The target is a four-helix bundle copper-binding protein from Haloarcula.

Target sequence: MSQPLTDAAHLSERERECLELCRHAVEVCEWCADECAGLDGMTECVRHCRDVTDVASLHCKLLARGSAHREALAGLCATVCRQCAEECRQHDHDHCRACAEVLSECAEACESMVK

Starting nanobody, numbered sequentially along the chain: QVQLVESGGGLVQAGGSLRLSCAASGSTEVLFRAGWYRQAPGKERELVAAITIYGSTEYADSVKGRFTISRDNAKNTVYLQMNSLKPEDTAVYYCNFGYTLRSVVTEDSVDYWGKGTPVTVSS

This is the structural model for those sequences.
Amino acid sequence: MSQPLTDAAHLSERERECLELCRHAVEVCEWCADECAGLDGMTECVRHCRDVTDVASLHCKLLARGSAHREALAGLCATVCRQCAEECRQHDHDHCRACAEVLSECAEACESMVK
Amino acid sequence: QVQLVESGGGLVQAGGSLRLSCAASGSTEVLFRAGWYRQAPGKERELVAAITIYGSTEYADSVKGRFTISRDNAKNTVYLQMNSLKPEDTAVYYCNFGYTLRSVVTEDSVDYWGKGTPVTVSS
């Protein structure tokens, strides 16, 4: 029925969308990194995915509590998302293509918060 | 790989109801968005309704108040309850699962589509 974090009354519509996308980006990057673990030549992809999960997770925490630092972190989150998407696009695996799509959408949302 | 199995279409009288369902199987762990599109003869495919794993919904203006989308995340199944059906709802209905929030599909999109289930609403 309800979505506790994405329905929080203190979040603007833009912040709710960004929070939702960042939560999803964390899940997709954990999945992508796990799929990559059994494949040769994917070390750099895994490193980028881990950077996204760390930064996007922190961004979700700051958004959820209305931190004064949430907009500054959005800039870094956008950067790591775009870098990871670029890395994923170099690989012809379904999980890499899906990850790149999700991270591009997330980066756009994070960029809109920085303006 | 993801496989989609659609059901629930058919022939119905105007004013009637149908419930479409679409079950996704395979590598479904991160399918963020599910939805229904339709395509009538001679027309472009259009979004009918979409829902995220968190419950956020989007509806085409033409179906608001008559159609309800829902999903069961545990079963990876999306449903479309279609009430007060009109002849103009006649189309092939396609379920769609994707990884992104937005319903816009591009050349580079990794989206999954059902084979389509025909719905005919007779007057």

All the structures and binding outcomes described here were computed, and none was measured.

## Design 1: Leucine in CDR2

With p.Ser56Leu, the nanobody was a poorer predicted binder than the starting sequence, which remained the reference. Binder Ser56 had only grazed target Glu20, and the leucine variant could not be placed on the target with confidence. A greasy side chain may be a poor neighbour for a carboxylate, though there was no reliable structure to confirm that.

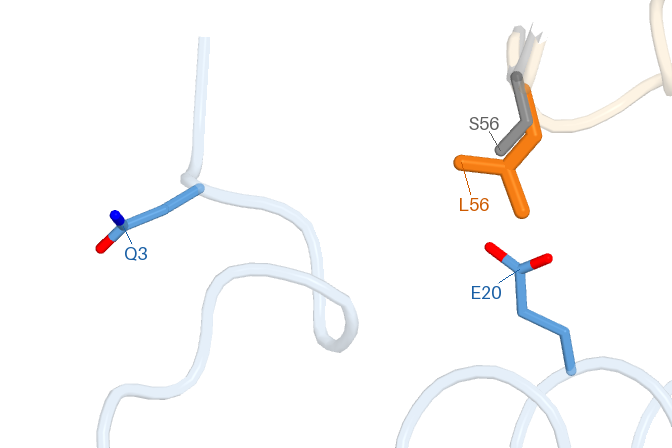
Close-up of p.Ser56Leu, with the old side chain in gray, the new one in orange and target Gln3 and Glu20 in blue. In every panel, a dashed line is a polar contact in that particular model; the text counts only contacts that most of the models share.

## Design 2: Serine at position 34

The CDR1 change p.Ala34Ser outperformed the reference in silico. Neither alanine nor serine made steady contact with the target here, so any effect was presumably indirect. Elsewhere, binder Arg102 gained a salt bridge to target Glu17 while losing its packing against Glu105, and binder Val110 settled against target Ala98. This design became the reference.

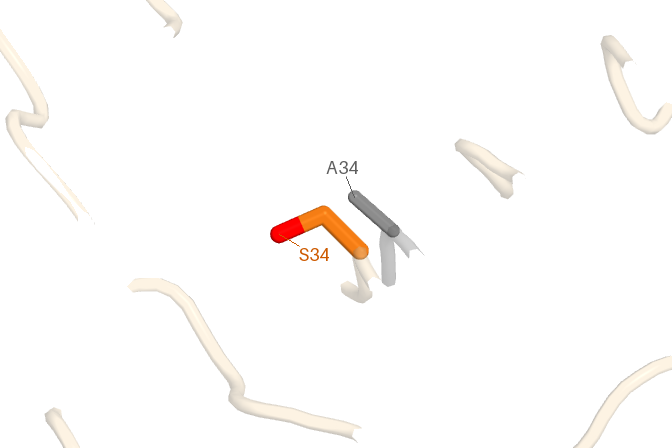
Close-up of p.Ala34Ser, with no target residue near enough to be drawn.

## Design 3: Arginine in CDR2

Introducing p.Ser56Arg left predicted binding about the same. In the reference, binder Ser56 hydrogen-bonded to target Glu20. Arginine formed salt bridges with Glu13 and Glu20, but also came near the target's positively charged Arg16. CDR1 picked up contacts with target Glu27 and Trp31, while binder Leu101 lost touch with Glu17. The gains and costs may have cancelled, and the change was not kept.

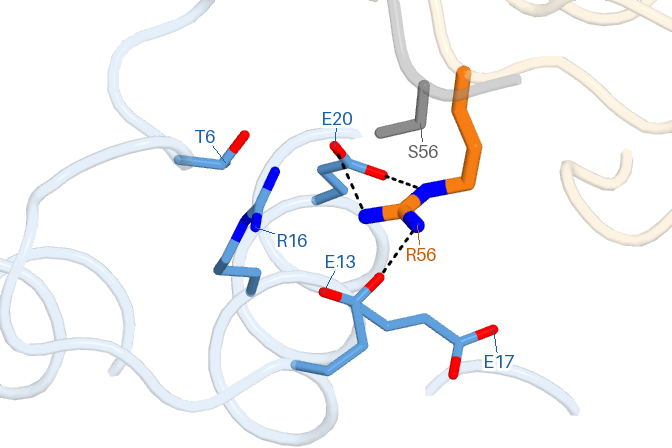
Close-up of p.Ser56Arg with target Glu13, Arg16, Glu17 and Glu20.

## Design 4: Changes in all three loops

Combining p.Phe32Trp, p.Thr52Lys, p.Ser56Phe and p.Val110Asn produced a far poorer predicted binder. In the reference, binder Phe32 lay against target His24, Thr52 and Ser56 sat by Glu20, and Val110 rested on Arg97 and Ala98. The variant had no dependable docked structure. Extra bulk or the loss of valine's nonpolar surface could have contributed, but no single change could be blamed.

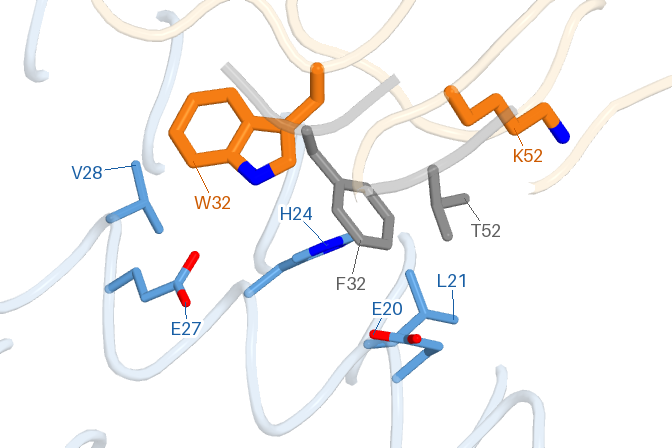
Close-up of p.Phe32Trp and p.Thr52Lys with target Glu20, Leu21, His24, Glu27 and Val28.

## Design 5: Phenylalanine at position 54

The p.Tyr54Phe variant underperformed in silico and was set aside. This CDR2 change removed only a hydroxyl group, and the ring still leaned on target Glu20 and Arg23. The contacts did not explain the drop.

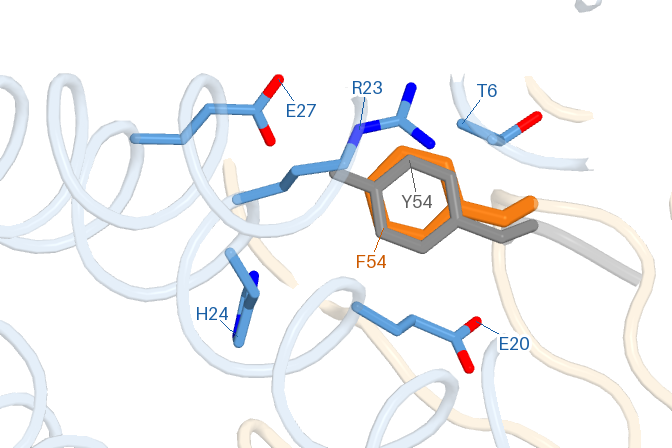
Close-up of p.Tyr54Phe with target Glu20, Arg23, His24 and Glu27.

## Design 6: Methionine in CDR1

With p.Val30Met, the design was level with the reference in silico. Binder Val30 had covered target Val28 and Trp31, and the longer, flexible methionine kept that hydrophobic patch while also reaching Glu27. In CDR3, Ser109 and Val110 gained hydrogen bonds to target Glu101, but Val110 left Ala98. The added contacts brought no clear benefit, so the reference stood.

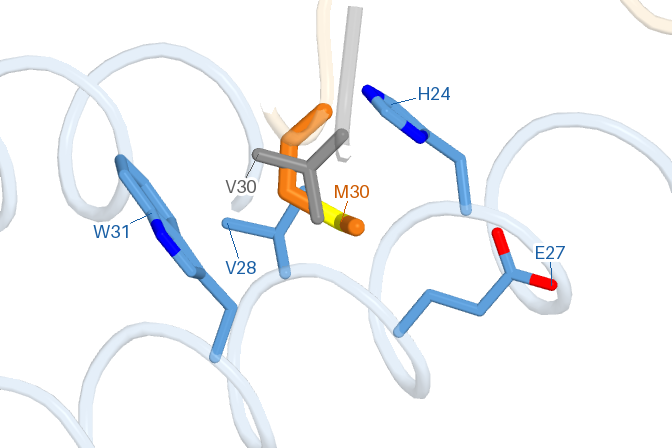
Close-up of p.Val30Met with target His24, Glu27, Val28 and Trp31.

## Design 7: Glycine at position 54

The change p.Tyr54Gly made the nanobody a much poorer predicted binder. The tyrosine ring had lain against target Glu20 and Arg23, whereas glycine held no steady contact. Binder Arg102 also lost its salt bridge to target Glu17. Charged side chains have nonpolar stems that a ring can cover, and losing that cover probably mattered, as may glycine's extra flexibility.

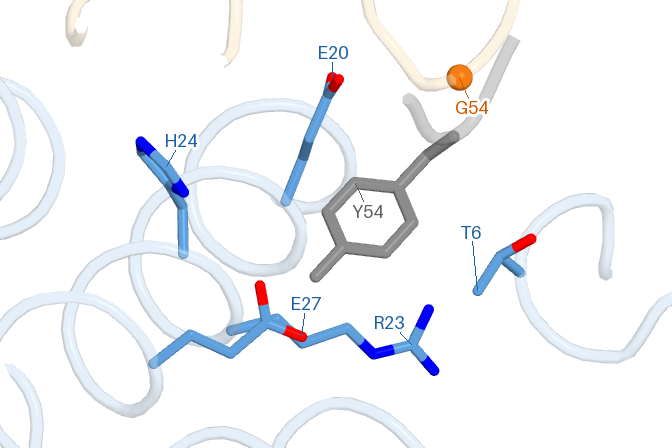
Close-up of p.Tyr54Gly with target Glu20, Arg23, His24 and Glu27.

## Design 8: Methionine, arginines and glycine

Together, p.Val30Met, p.Phe32Arg, p.Ser56Arg and p.Thr100Gly gave a better predicted binder. Binder Met30 again spanned target Glu27, Val28 and Trp31. Arg32 kept phenylalanine's contact with His24 and added a salt bridge to Glu27. Arg56 traded serine's hydrogen bond for salt bridges to Glu13 and Glu20, and lay along Glu17.

In CDR3, Thr100 had pressed against target Glu101, Val102 and Glu105, which glycine only brushed. Next door, binder Leu101 lost Glu17 but met His24, and Arg102 regained its packing on Glu105 and a salt bridge to Glu108.

Added positive charge plausibly suited this acidic surface, and glycine may have let the loop resettle. However, Met30 and Arg56 had each been neutral alone, and the other changes were never isolated, so the credit belonged to the set. All four were carried forward in the new reference.

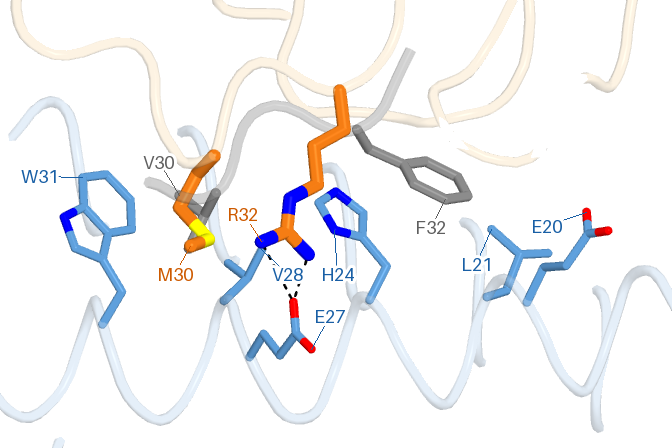
Close-up of p.Val30Met and p.Phe32Arg with target His24, Glu27, Val28 and Trp31.

## Design 9: Along CDR3

A design carrying p.Tyr99Ile, p.Asp108Arg, p.Asp111Asn and p.Tyr112Leu underperformed the reference in silico. Binder Ile99 kept the backbone hydrogen bond to target His24 and the contact with Ala98, but touched Val102 in place of Trp31. Binder Asp108 had formed a salt bridge with target Arg89. Arginine put a like charge there instead, although it gained a backbone hydrogen bond to Arg97.

Asn111 removed a negative charge near target Glu101, and Leu112 lost a faint contact with Asp94. Binder Met30 also slipped off Glu27 and Val28. The charge reversal was a plausible cost, but it was not tested alone.

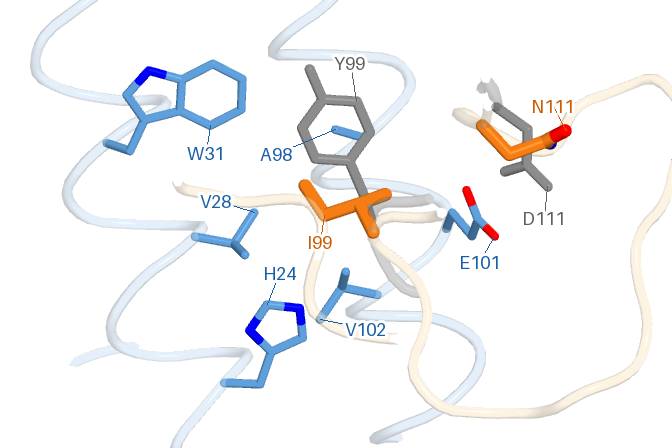
Close-up of p.Tyr99Ile and p.Asp111Asn with target His24, Trp31, Ala98, Glu101 and Val102.

## Design 10: Histidines in CDR1

The combination of p.Met30His, p.Arg32His, p.Arg56Ser and p.Asp111Ile was a far poorer predicted binder. Of methionine's contacts, binder His30 retained only target Trp31. His32 hydrogen-bonded to target His24 but lost the salt bridge to Glu27, and neither Ser56 nor Ile111 engaged the target steadily. Histidine is shorter than arginine and mostly uncharged at neutral pH. The lost charge pairing probably outweighed any relief from removing Asp111 beside target Glu101.

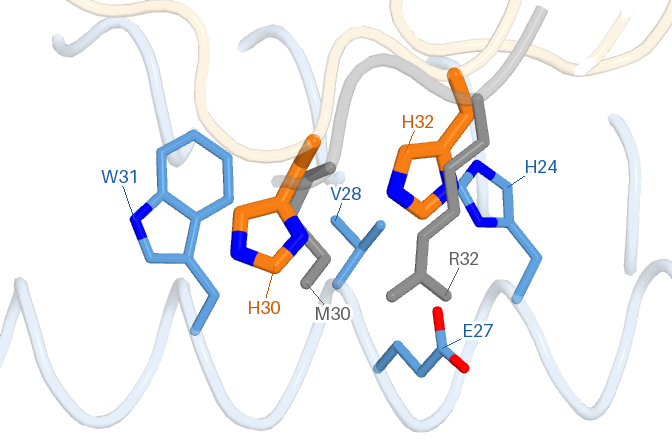
Close-up of p.Met30His and p.Arg32His with target His24, Glu27, Val28 and Trp31.

## Design 11: Position 54 in a new background

Made on the current reference, p.Tyr54Phe performed about the same in silico and was not adopted. The ring again stayed against target Glu20 and Arg23. Since the same change had hurt in design 5, the hydroxyl's value may depend on the surrounding residues.

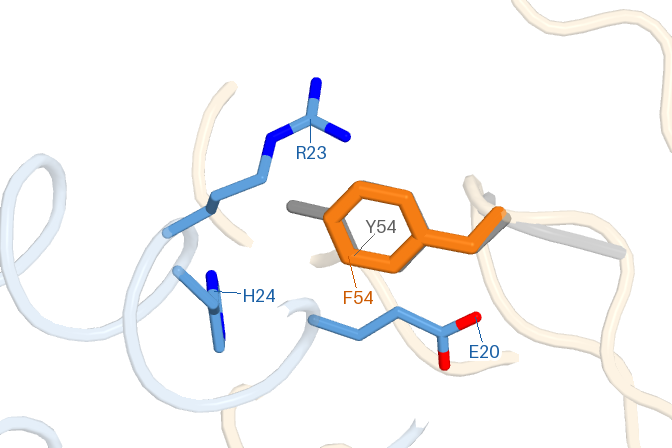
Close-up of p.Tyr54Phe with target Glu20, Arg23 and His24.

## Design 12: Changes in CDR2 and CDR3

With p.Arg56Tyr, p.Tyr99Pro, p.Gly100Ala and p.Asp111Leu, the nanobody underperformed by a wide margin in silico. No trustworthy complex emerged. Tyrosine could not supply the charge that binder Arg56 had offered target Glu13 and Glu20. Proline lacks a backbone NH and restricts loop shape, which might have disturbed the hold of position 99 on target His24. The individual effects could not be separated.

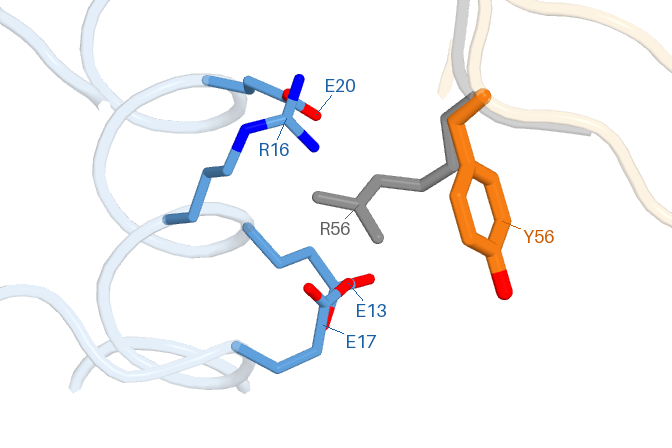
Close-up of p.Arg56Tyr, with the variant laid onto the reference's pose beside target Glu13, Arg16, Glu17 and Glu20.

## Design 13: Tryptophan in CDR3

The single change p.Tyr99Trp yielded a much poorer predicted binder. Like tyrosine, tryptophan kept the backbone hydrogen bond to target His24 and nestled against Trp31 and Ala98. The larger ring may have fitted awkwardly, but the contacts offered no explanation for so large a loss.

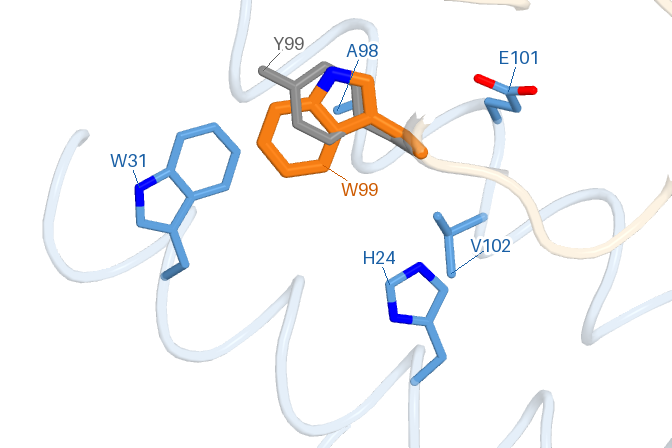
Close-up of p.Tyr99Trp with target His24, Trp31, Ala98, Glu101 and Val102.

## Design 14: Histidine at position 102

The p.Arg102His design underperformed in silico. Binder Arg102 had linked target Glu17 and Glu108 through salt bridges. Histidine preserved the packing and backbone hydrogen bond with Glu105 but paired with neither of those other glutamates, suggesting that charge and reach mattered here.

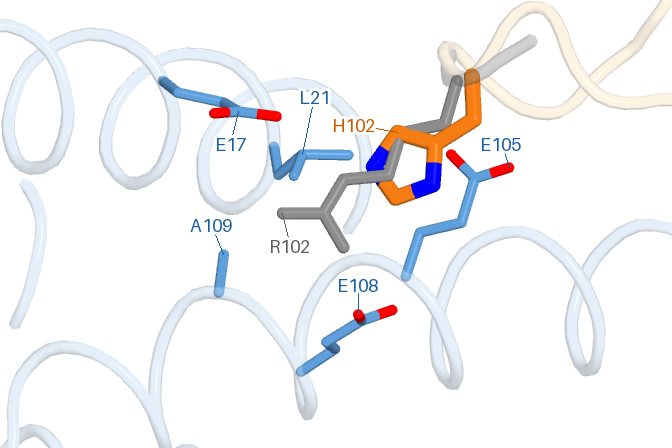
Close-up of p.Arg102His with target Glu17, Glu105 and Glu108.

## Design 15: Lysine at position 102

With p.Arg102Lys, the nanobody was neither a better nor a poorer predicted binder. Lysine kept the salt bridge to target Glu17 and the interactions with Glu105, giving up only Glu108. Read alongside the histidine result, this suggested that a long, positive side chain reaching Glu17 was enough. The reference kept its arginine.

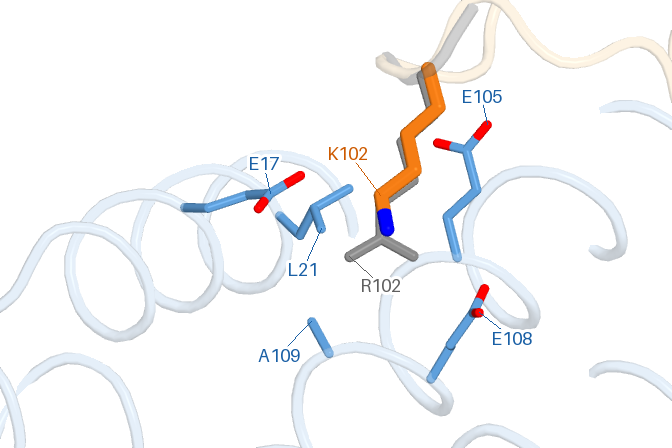
Close-up of p.Arg102Lys with target Glu17, Glu105 and Glu108.

## Design 16: Changes in CDR1 and CDR3

The set p.Met30Gln, p.Tyr99Lys, p.Arg102Asn and p.Val110Ile greatly underperformed the reference in silico. Its position on the target was too uncertain to read contacts from. Polar side chains replaced binder Met30 and Tyr99, which had flanked target Trp31, and asparagine removed the charge that had paired with Glu17 and Glu108. Any of these, or the larger isoleucine where Val110 had met target Arg97, could have contributed.

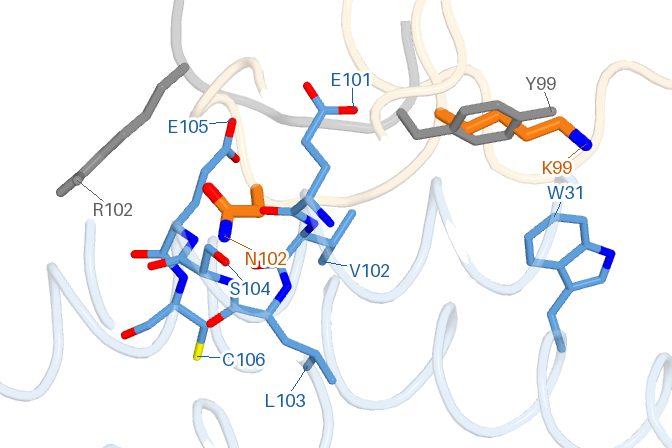
Close-up of p.Arg102Asn and p.Tyr99Lys, with the variant laid onto the reference's pose beside target Trp31, Glu101, Val102 and Glu105.

## What this target wants

Design 8 was the best overall, carrying p.Val30Met, p.Phe32Arg, p.Ala34Ser, p.Ser56Arg and p.Thr100Gly. It was a far better predicted binder than the start, with moderate confidence in its modelled interface.

Final sequence: QVQLVESGGGLVQAGGSLRLSCAASGSTEMLRRSGWYRQAPGKERELVAAITIYGRTEYADSVKGRFTISRDNAKNTVYLQMNSLKPEDTAVYYCNFGYGLRSVVTEDSVDYWGKGTPVTVSS

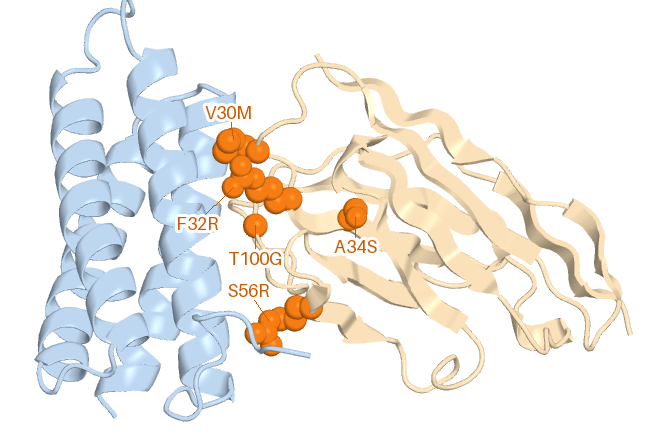
The whole final complex, with the target in pale blue, the binder in pale orange and side chains that differ from the start as orange spheres.

The predictions favor long, positive side chains facing the glutamates on the target's helices. Binder position 102 takes arginine or lysine toward Glu17. Arg32 toward Glu27 and Arg56 toward Glu13 and Glu20 were favored as part of a set that included Gly100. Charge should still match locally, since binder Asp108 pairs with target Arg89.

They also favor methionine or valine at binder position 30 over target Val28 and Trp31, tyrosine at 99 against Trp31 and Ala98, and an aromatic ring at 54, most reliably tyrosine, over Glu20 and Arg23. Ser34 helped without steady target contact. Binder Leu101, never varied, covers target Leu21 and His24 and hydrogen-bonds through its backbone to Glu105.

The predictions argue against glycine at 54, leucine at 56, tryptophan at 99 and histidine at 102, and against combinations that strip away the salt bridges or put polar residues around target Trp31.